The site on the oxygen regulatory protein NreC poses a problem of mixed chemistry. Its helices and loops set greasy leucines and isoleucines beside positively charged lysines and arginines. A binder has to cover the hydrocarbon while leaving the nearby charges and backbone groups with partners or access to water. Every structure and outcome here is a computational prediction, and none comes from an assay.

The target, from the PVC group and possibly one domain of the protein: MTQKIKLMLVEDNPEYRHVIQFAFQDDSVLELINQFGTAELALRSLQNMNTRNVPDVILLDLNLPGLSGLDALTEFSRLIPATKTIVLTQSHSETDILTAIQRGAAGYLLKSATVQEIKSGIQLVMEGGASLDPKMAKYVLRSIRKGEALPKESTTLSEREMEILTLISQGFARKQISQHLSISAKTADNHIAHIFEKLNVPNAPAAVHRAHALGFFPSGNN

The starting minibinder: LEKEIPEIIPVYLQLQRDPEFYREYVEFMRPYNDELDALGEDAMFELQARLIVRFRKRYYGIQ

Predicted starting complex, target first:
Amino acid sequence: MTQKIKLMLVEDNPEYRHVIQFAFQDDSVLELINQFGTAELALRSLQNMNTRNVPDVILLDLNLPGLSGLDALTEFSRLIPATKTIVLTQSHSETDILTAIQRGAAGYLLKSATVQEIKSGIQLVMEGGASLDPKMAKYVLRSIRKGEALPKESTTLSEREMEILTLISQGFARKQISQHLSISAKTADNHIAHIFEKLNVPNAPAAVHRAHALGFFPSGNN
Amino acid sequence: LEKEIPEIIPVYLQLQRDPEFYREYVEFMRPYNDELDALGEDAMFELQARLIVRFRKRYYGIQ
């Protein structure tokens, strides 16, 4: 509680930067440590190991000159993955909201938000939550209903399925597998049944045998 | 709805990248789809959000 939350602002409008600077200059919880008019300048600052000052939160506008805010979001997620990025923009676009979330945004706020709403959003994301206006949450819920994020069915084993099969080959019981993966026992059973279905085998010994035959395991322990 | 938002976002992201998670979600939601389709939009989103939270807890064994 003694250390302030470190904020970085990326916004090309100097008038809005001044509003934010004024709003936070005497704040007891939040400190604006940097502000930049372009994403390129923010990224260059973060790449300079001698003067690097990593923020806890970035407030990021999408409409930037040069590198767009959505492209910058991807770069922040890569470069400083522990930093929470909140989009703060005028865009109401469903596409922009969903894209920002997919690129790692922890929140999405409109510039019409009050200073208190921005502060509350920052505190929520620092607590491990996501900050999203309920009206905008409906875009996420609608996307889930439409199945726009539908993964393609595959006849090969996924990385998760390979992990489960490896645990089976090491002699782990189904309950031990669920504990190892931090999933419910029922969920683990369903995954195991699906693996057996994909391999066309009736049980764990047959699954391990088939996996060895297909070359799925390293040969170091045989 | 506001209470569910922190859990909805992780579920949304995982549905995109995790085919086994997606399969479990579809099976969990199947008995509710007729009710969801029959509701008005706001009531549908409220129920959907609550079901997503319930699904996540069941998937990970959280109580």

The binder has three helices. Helix 1 lays I5, I8, I9 and Y12 along a hydrophobic stretch that includes target I101, L132, V140 and L141. Helices 2 and 3 add packing and salt bridges around target K138, R142 and R145. Each round makes one or two swaps in the template, the best design so far, and is judged against it.

## Round 1: P6E and E41D

Together, P6E and E41D are predicted to be neutral. Binder P6 only grazes target G129 and A130, while the new glutamate rests against target L124. At binder position 41, the shorter aspartate keeps the charge but loses the salt bridge to target R142. That bridge may be worth little, or the changes may cancel. The starting design remains the template.

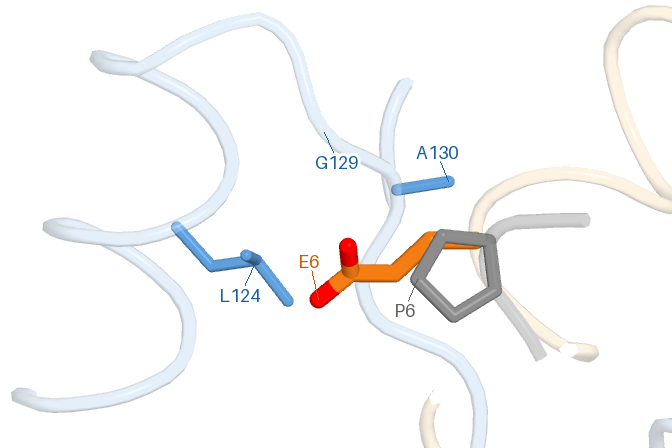
P6E near target L124, G129 and A130, with the old side chain gray, the new one orange and target residues blue. Each close-up shows one of several predicted models, with close polar atoms joined by dashes; the description keeps to bonds found in a majority of the models.

## Round 2: Y22W and Y59S

With Y22W and Y59S, the design ranks worse. Binder Y22 lies against target L150 and P151, whereas the bulkier tryptophan meets G147 in a shifted pose. Binder Y59 packs on target I183, T187 and H191 and forms hydrogen bonds there, none of which serine keeps. Either loss could be responsible, and both swaps are dropped.

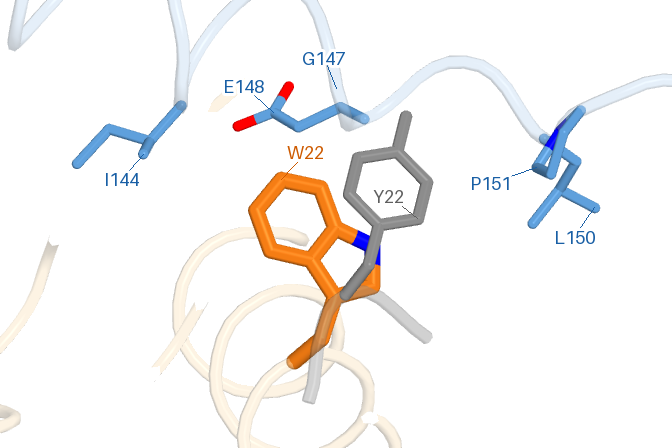
Y22W with target I144, G147, E148, L150 and P151.

## Round 3: D37T and Y59F

Computed binding holds about level with D37T and Y59F. Neutral threonine cannot replace binder D37's salt bridge to target R145, and F59 has no steady contact as the pose shifts. Y59's contacts therefore seem dispensable, which casts some suspicion on Y22W in the previous round. The template is unchanged.

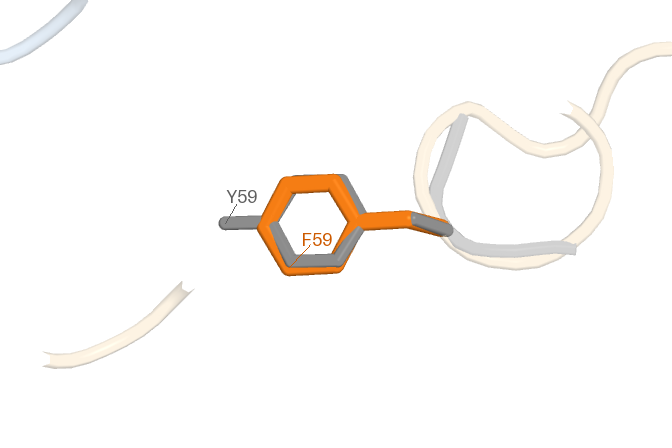
Y59F, with the old binder laid onto the new pose and no target residue close enough to draw.

## Round 4: R17Y

R17Y is predicted to boost binding. The binder's arginine has no steady partner, but tyrosine packs against target T155, L199 and L214 and hydrogen-bonds to R210, while its backbone pairs with L157. A ring with a polar tip plausibly suits this meeting of leucines and a positive charge better than another cation does.

The pose shifts too, bringing binder Y12 onto target A149, and binder L13 and the backbone of Q14 to target L214. This design becomes the template.

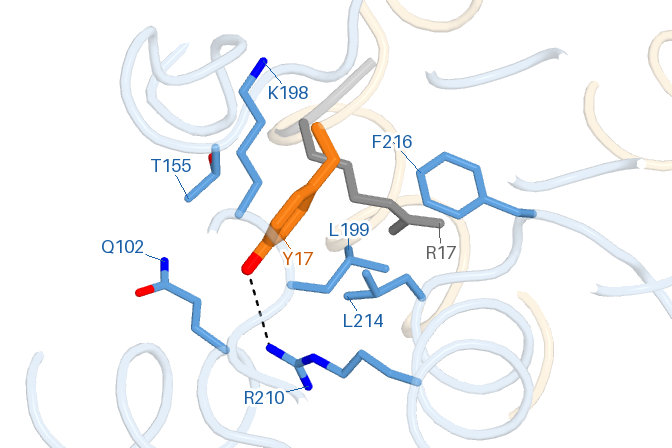
R17Y among target T155, L199, R210 and L214, with the old binder laid onto the new pose.

## Round 5: I8A and L36N

The combination of I8A and L36N ranks far worse. In the template, binder I8 covers target L141 and binder L36 lies along target R145. Alanine removes most of one hydrophobic side chain, and asparagine makes the other polar. No reliable complex emerges, so the damage cannot be assigned to either swap. Neither is kept.

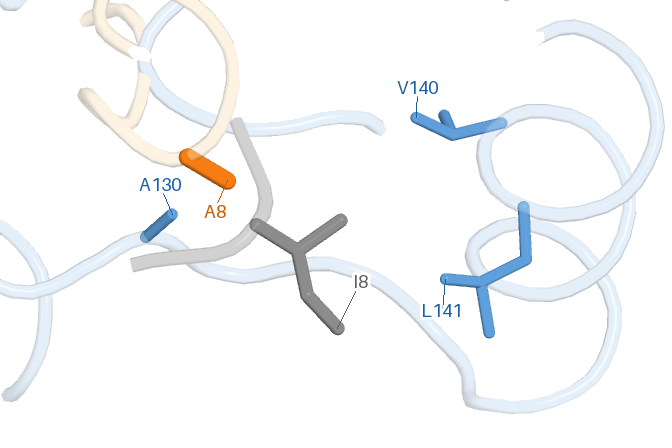
I8A near target A130, V140 and L141, with the variant laid onto the earlier pose.

## Round 6: R56H

R56H leaves the ranking about where it is. Binder R56 just brushes target G215 and P218, and histidine makes no lasting contact, so there seems to be little to lose. The template keeps its arginine.

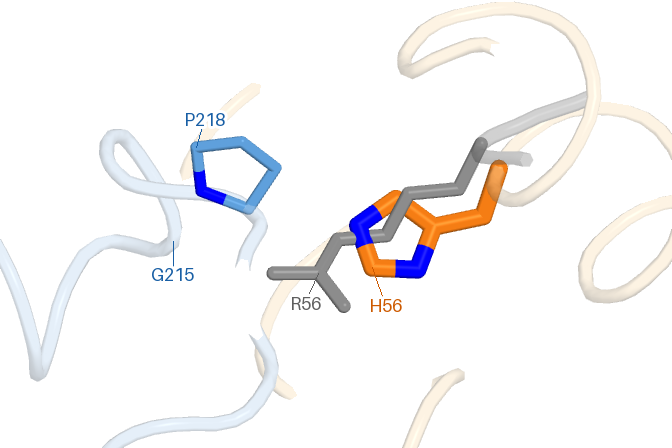
R56H beside target G215 and P218.

## Round 7: M44F

Computed binding goes down sharply with M44F. Binder M44 only lightly touches target R145, yet with phenylalanine the binder has no dependable placement. So slight a contact does not explain the result. A rigid ring may not fit where flexible methionine does, or it may disturb the binder's own fold. M44 stays.

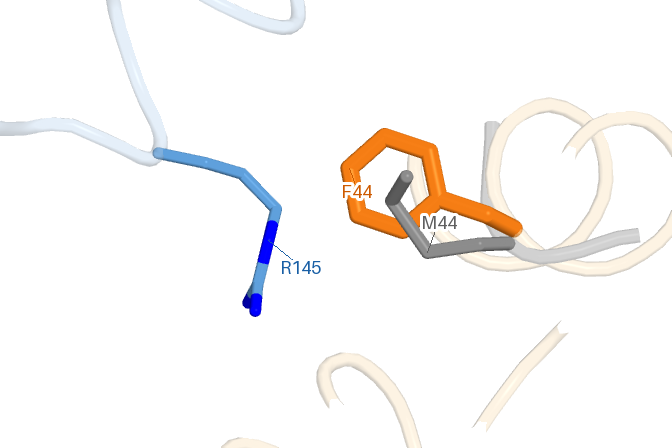
M44F beside target R145, with the variant laid onto the earlier pose.

## Round 8: Y12Q and F45M

Y12Q with F45M is predicted to be strongly deleterious. Binder Y12 nestles among target L98, I101, V140, I144 and A149 and hydrogen-bonds to Q102, while binder F45 spans target K138, L141 and R142. The variant adopts a different pose, where Q12 skims target I101, A105 and A106, and M45 retains only L141. Losing these broad aromatic surfaces probably unseats the binder, though their shares cannot be separated. The pair is discarded.

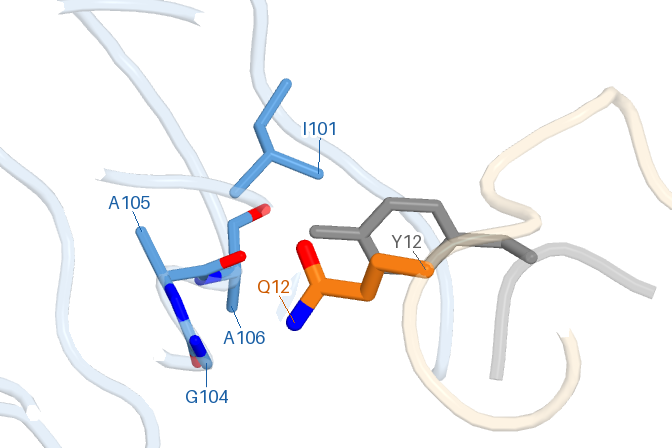
Y12Q near target I101, A105 and A106, with the old binder laid onto the new pose.

## Round 9: Y17Q

Y17Q ranks worse. Glutamine can form hydrogen bonds, but it holds none of the tyrosine's contacts with target T155, L157, L199, R210 or L214. The pose shifts, and binder L13 also leaves target L214. Since neither arginine nor glutamine settles here, the benefit likely depends on the ring and not just on removing a charge. Y17 is retained.

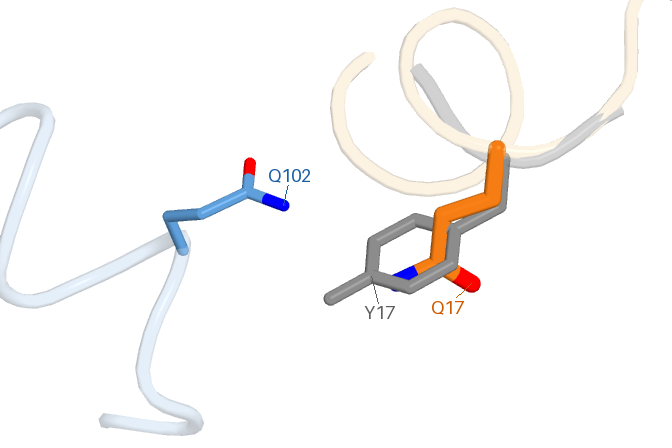
Y17Q near target Q102, with the old binder laid onto the new pose.

## Round 10: L13M and Q48P

Pairing L13M with Q48P is predicted to diminish binding greatly. Binder L13 bridges target I101, Q102 and L214. Binder Q48 hydrogen-bonds to the backbone of target L141 and packs against L141 and R145. The variant finds no trustworthy pose. Proline is the likelier culprit, since it cannot supply that bond and tends to break helices, but neither swap is tested alone. The template stands.

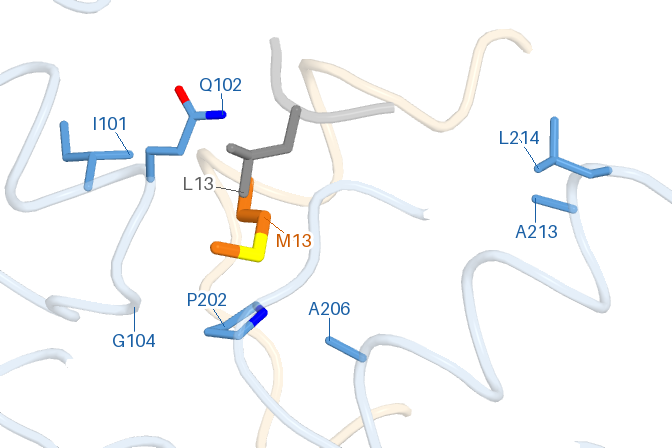
L13M with target I101, Q102, A213 and L214.

## Round 11: L1M and V26R

Computed binding goes up with L1M and V26R. Binder L1 makes only glancing contact with target P134 and L141, while the longer methionine settles onto L141. Binder position 26 has no steady target contact as either valine or arginine. The added packing is a plausible cause, but an indirect effect of R26 cannot be excluded. Both swaps join Y17 in the template.

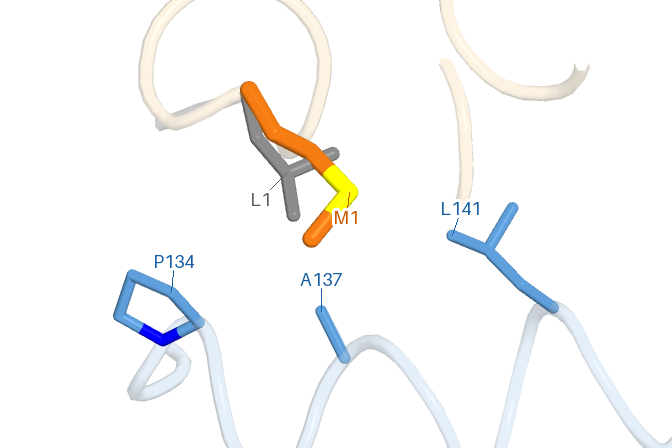
L1M with target P134, A137 and L141.

## Round 12: P10F

P10F is predicted to be deleterious. Binder P10 sits at the fringe of target A213, L214 and G215, and phenylalanine finds no stable contact. The pose shifts: binder Y22 and Y25 gain contacts at target G147 and E148, but binder I5, Y12 and L13 lose target P134, A149 and L214, respectively. Proline may matter for how it shapes helix 1, and it stays.

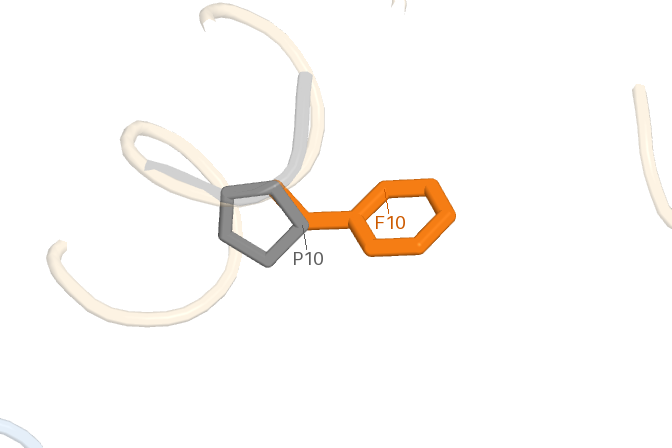
P10F, with the old binder laid onto the new pose and no target residue near enough to show.

## Round 13: Q16R

With Q16R, the design ranks worse. Binder Q16 hydrogen-bonds to target Q102, packs against A149 and L150, and uses its backbone to bond with K152 and T155. Arginine still touches Q102 and A149, but loses those hydrogen bonds and brings a positive charge close to target K152. Binder Y17 also loses its bond to target R210. Neutral glutamine appears to fit this polar network better and is kept.

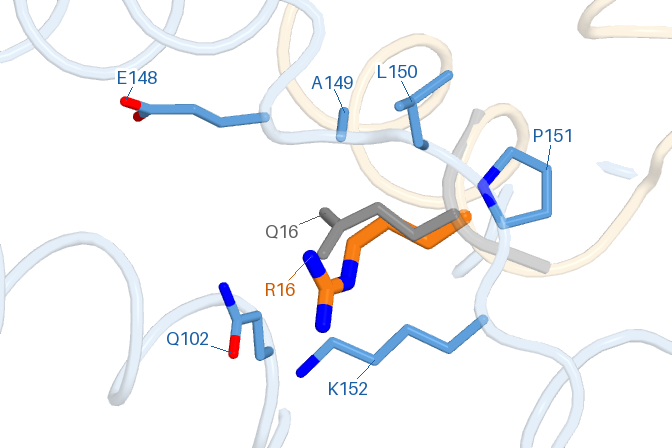
Q16R among target Q102, A149, L150 and K152.

## Round 14: P10F and Q16R

Combined, P10F and Q16R are predicted to diminish binding. Binder F10 again has no steady partner, and R16 touches only target Q102. As the pose shifts, binder L13 and Q14 release target L214. R16 shows no close approach to the charge of target K152 this time, so lost hydrogen bonds may be its more consistent cost. The template is unchanged.

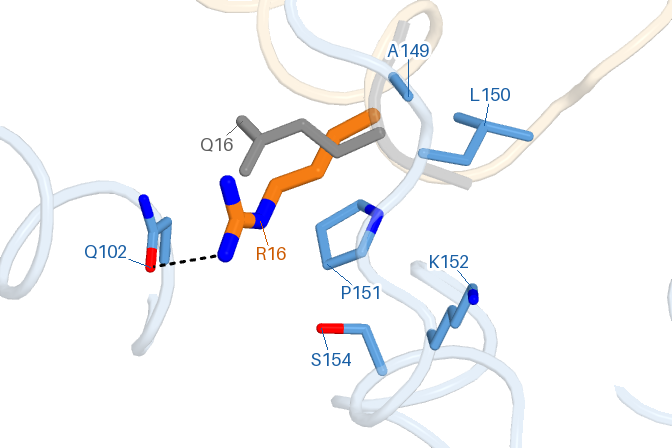
Q16R with target Q102, A149, L150 and K152.

## Round 15: P10F and A43P

Computed binding goes down with P10F and A43P. Binder position 43 has no steady target contact before or after, and F10 loses proline's light touch on target A213 to G215. Binder L13 comes off target L214, as in every design carrying F10. P10F could account for the decline, leaving the effect of a proline in helix 3 unclear. Neither swap is carried forward.

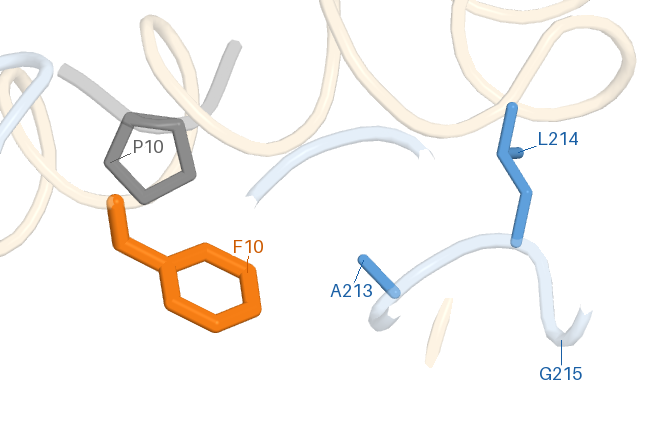
P10F beside target A213, L214 and G215.

## Round 16: L36V

L36V ranks worse. Binder L36 packs along target R145, which the shorter valine hardly reaches. Binder N33 also loses its hydrogen bond to that arginine, and Q48 loses its packing there. Leucine may hold the long side chain in position for its other partners, and it remains.

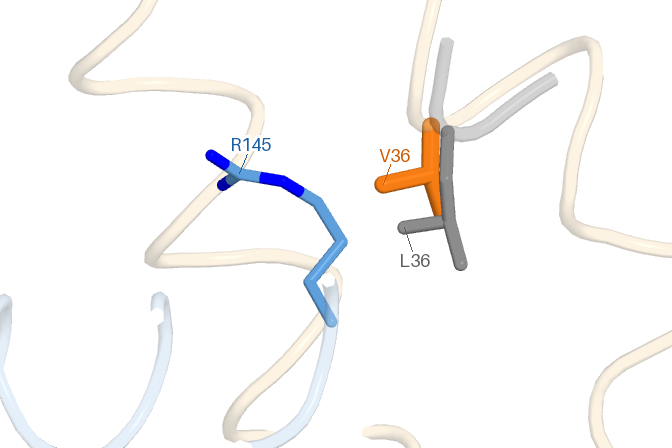
L36V beside target R145.

## What this target wants

The best design is the one from round 11, carrying L1M, R17Y and V26R. It ranks far better than the start, and its interface is predicted with confidence.

Its sequence: MEKEIPEIIPVYLQLQYDPEFYREYREFMRPYNDELDALGEDAMFELQARLIVRFRKRYYGIQ

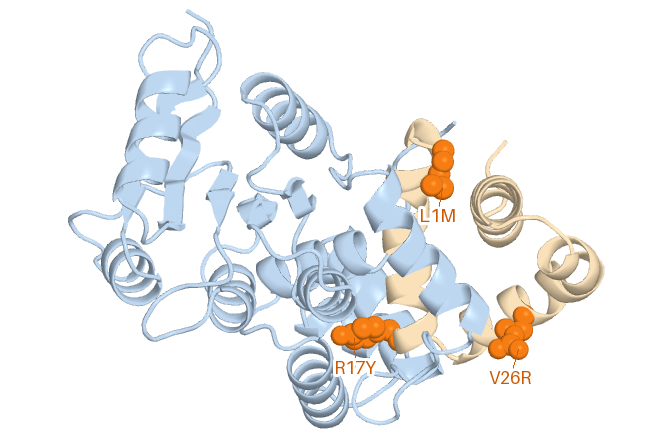
The final complex, with the target pale blue, the binder pale orange and side chains that differ from the start as orange spheres.

The predictions favor a hydrophobic face on binder helix 1, with I5, I8, I9, Y12 and L13 covering the target's patch around I101, L132 and L141. Binder position 17 has the clearest preference: tyrosine, packed against target L199 and L214 and bonded to R210. Next to it, position 16 favors glutamine's neutral hydrogen bonding, and position 10 favors proline over phenylalanine.

Around target L141 and R145, the predictions favor leucine's reach at binder position 36 and flexible methionine at 44. Aromatic Y12, Y22 and F45, hydrophobic I8 and L13, and hydrogen-bonding Q48 look worth keeping, although they are changed only in pairs. M1 and R26 are likewise supported only together. The salt bridges from binder D37 and E41 appear less important.

The changes to avoid are arginine at 16, a large ring at 10 or 44, a shorter side chain at 36, and the loss of the ring at 17. Proline within helix 3 is also suspect.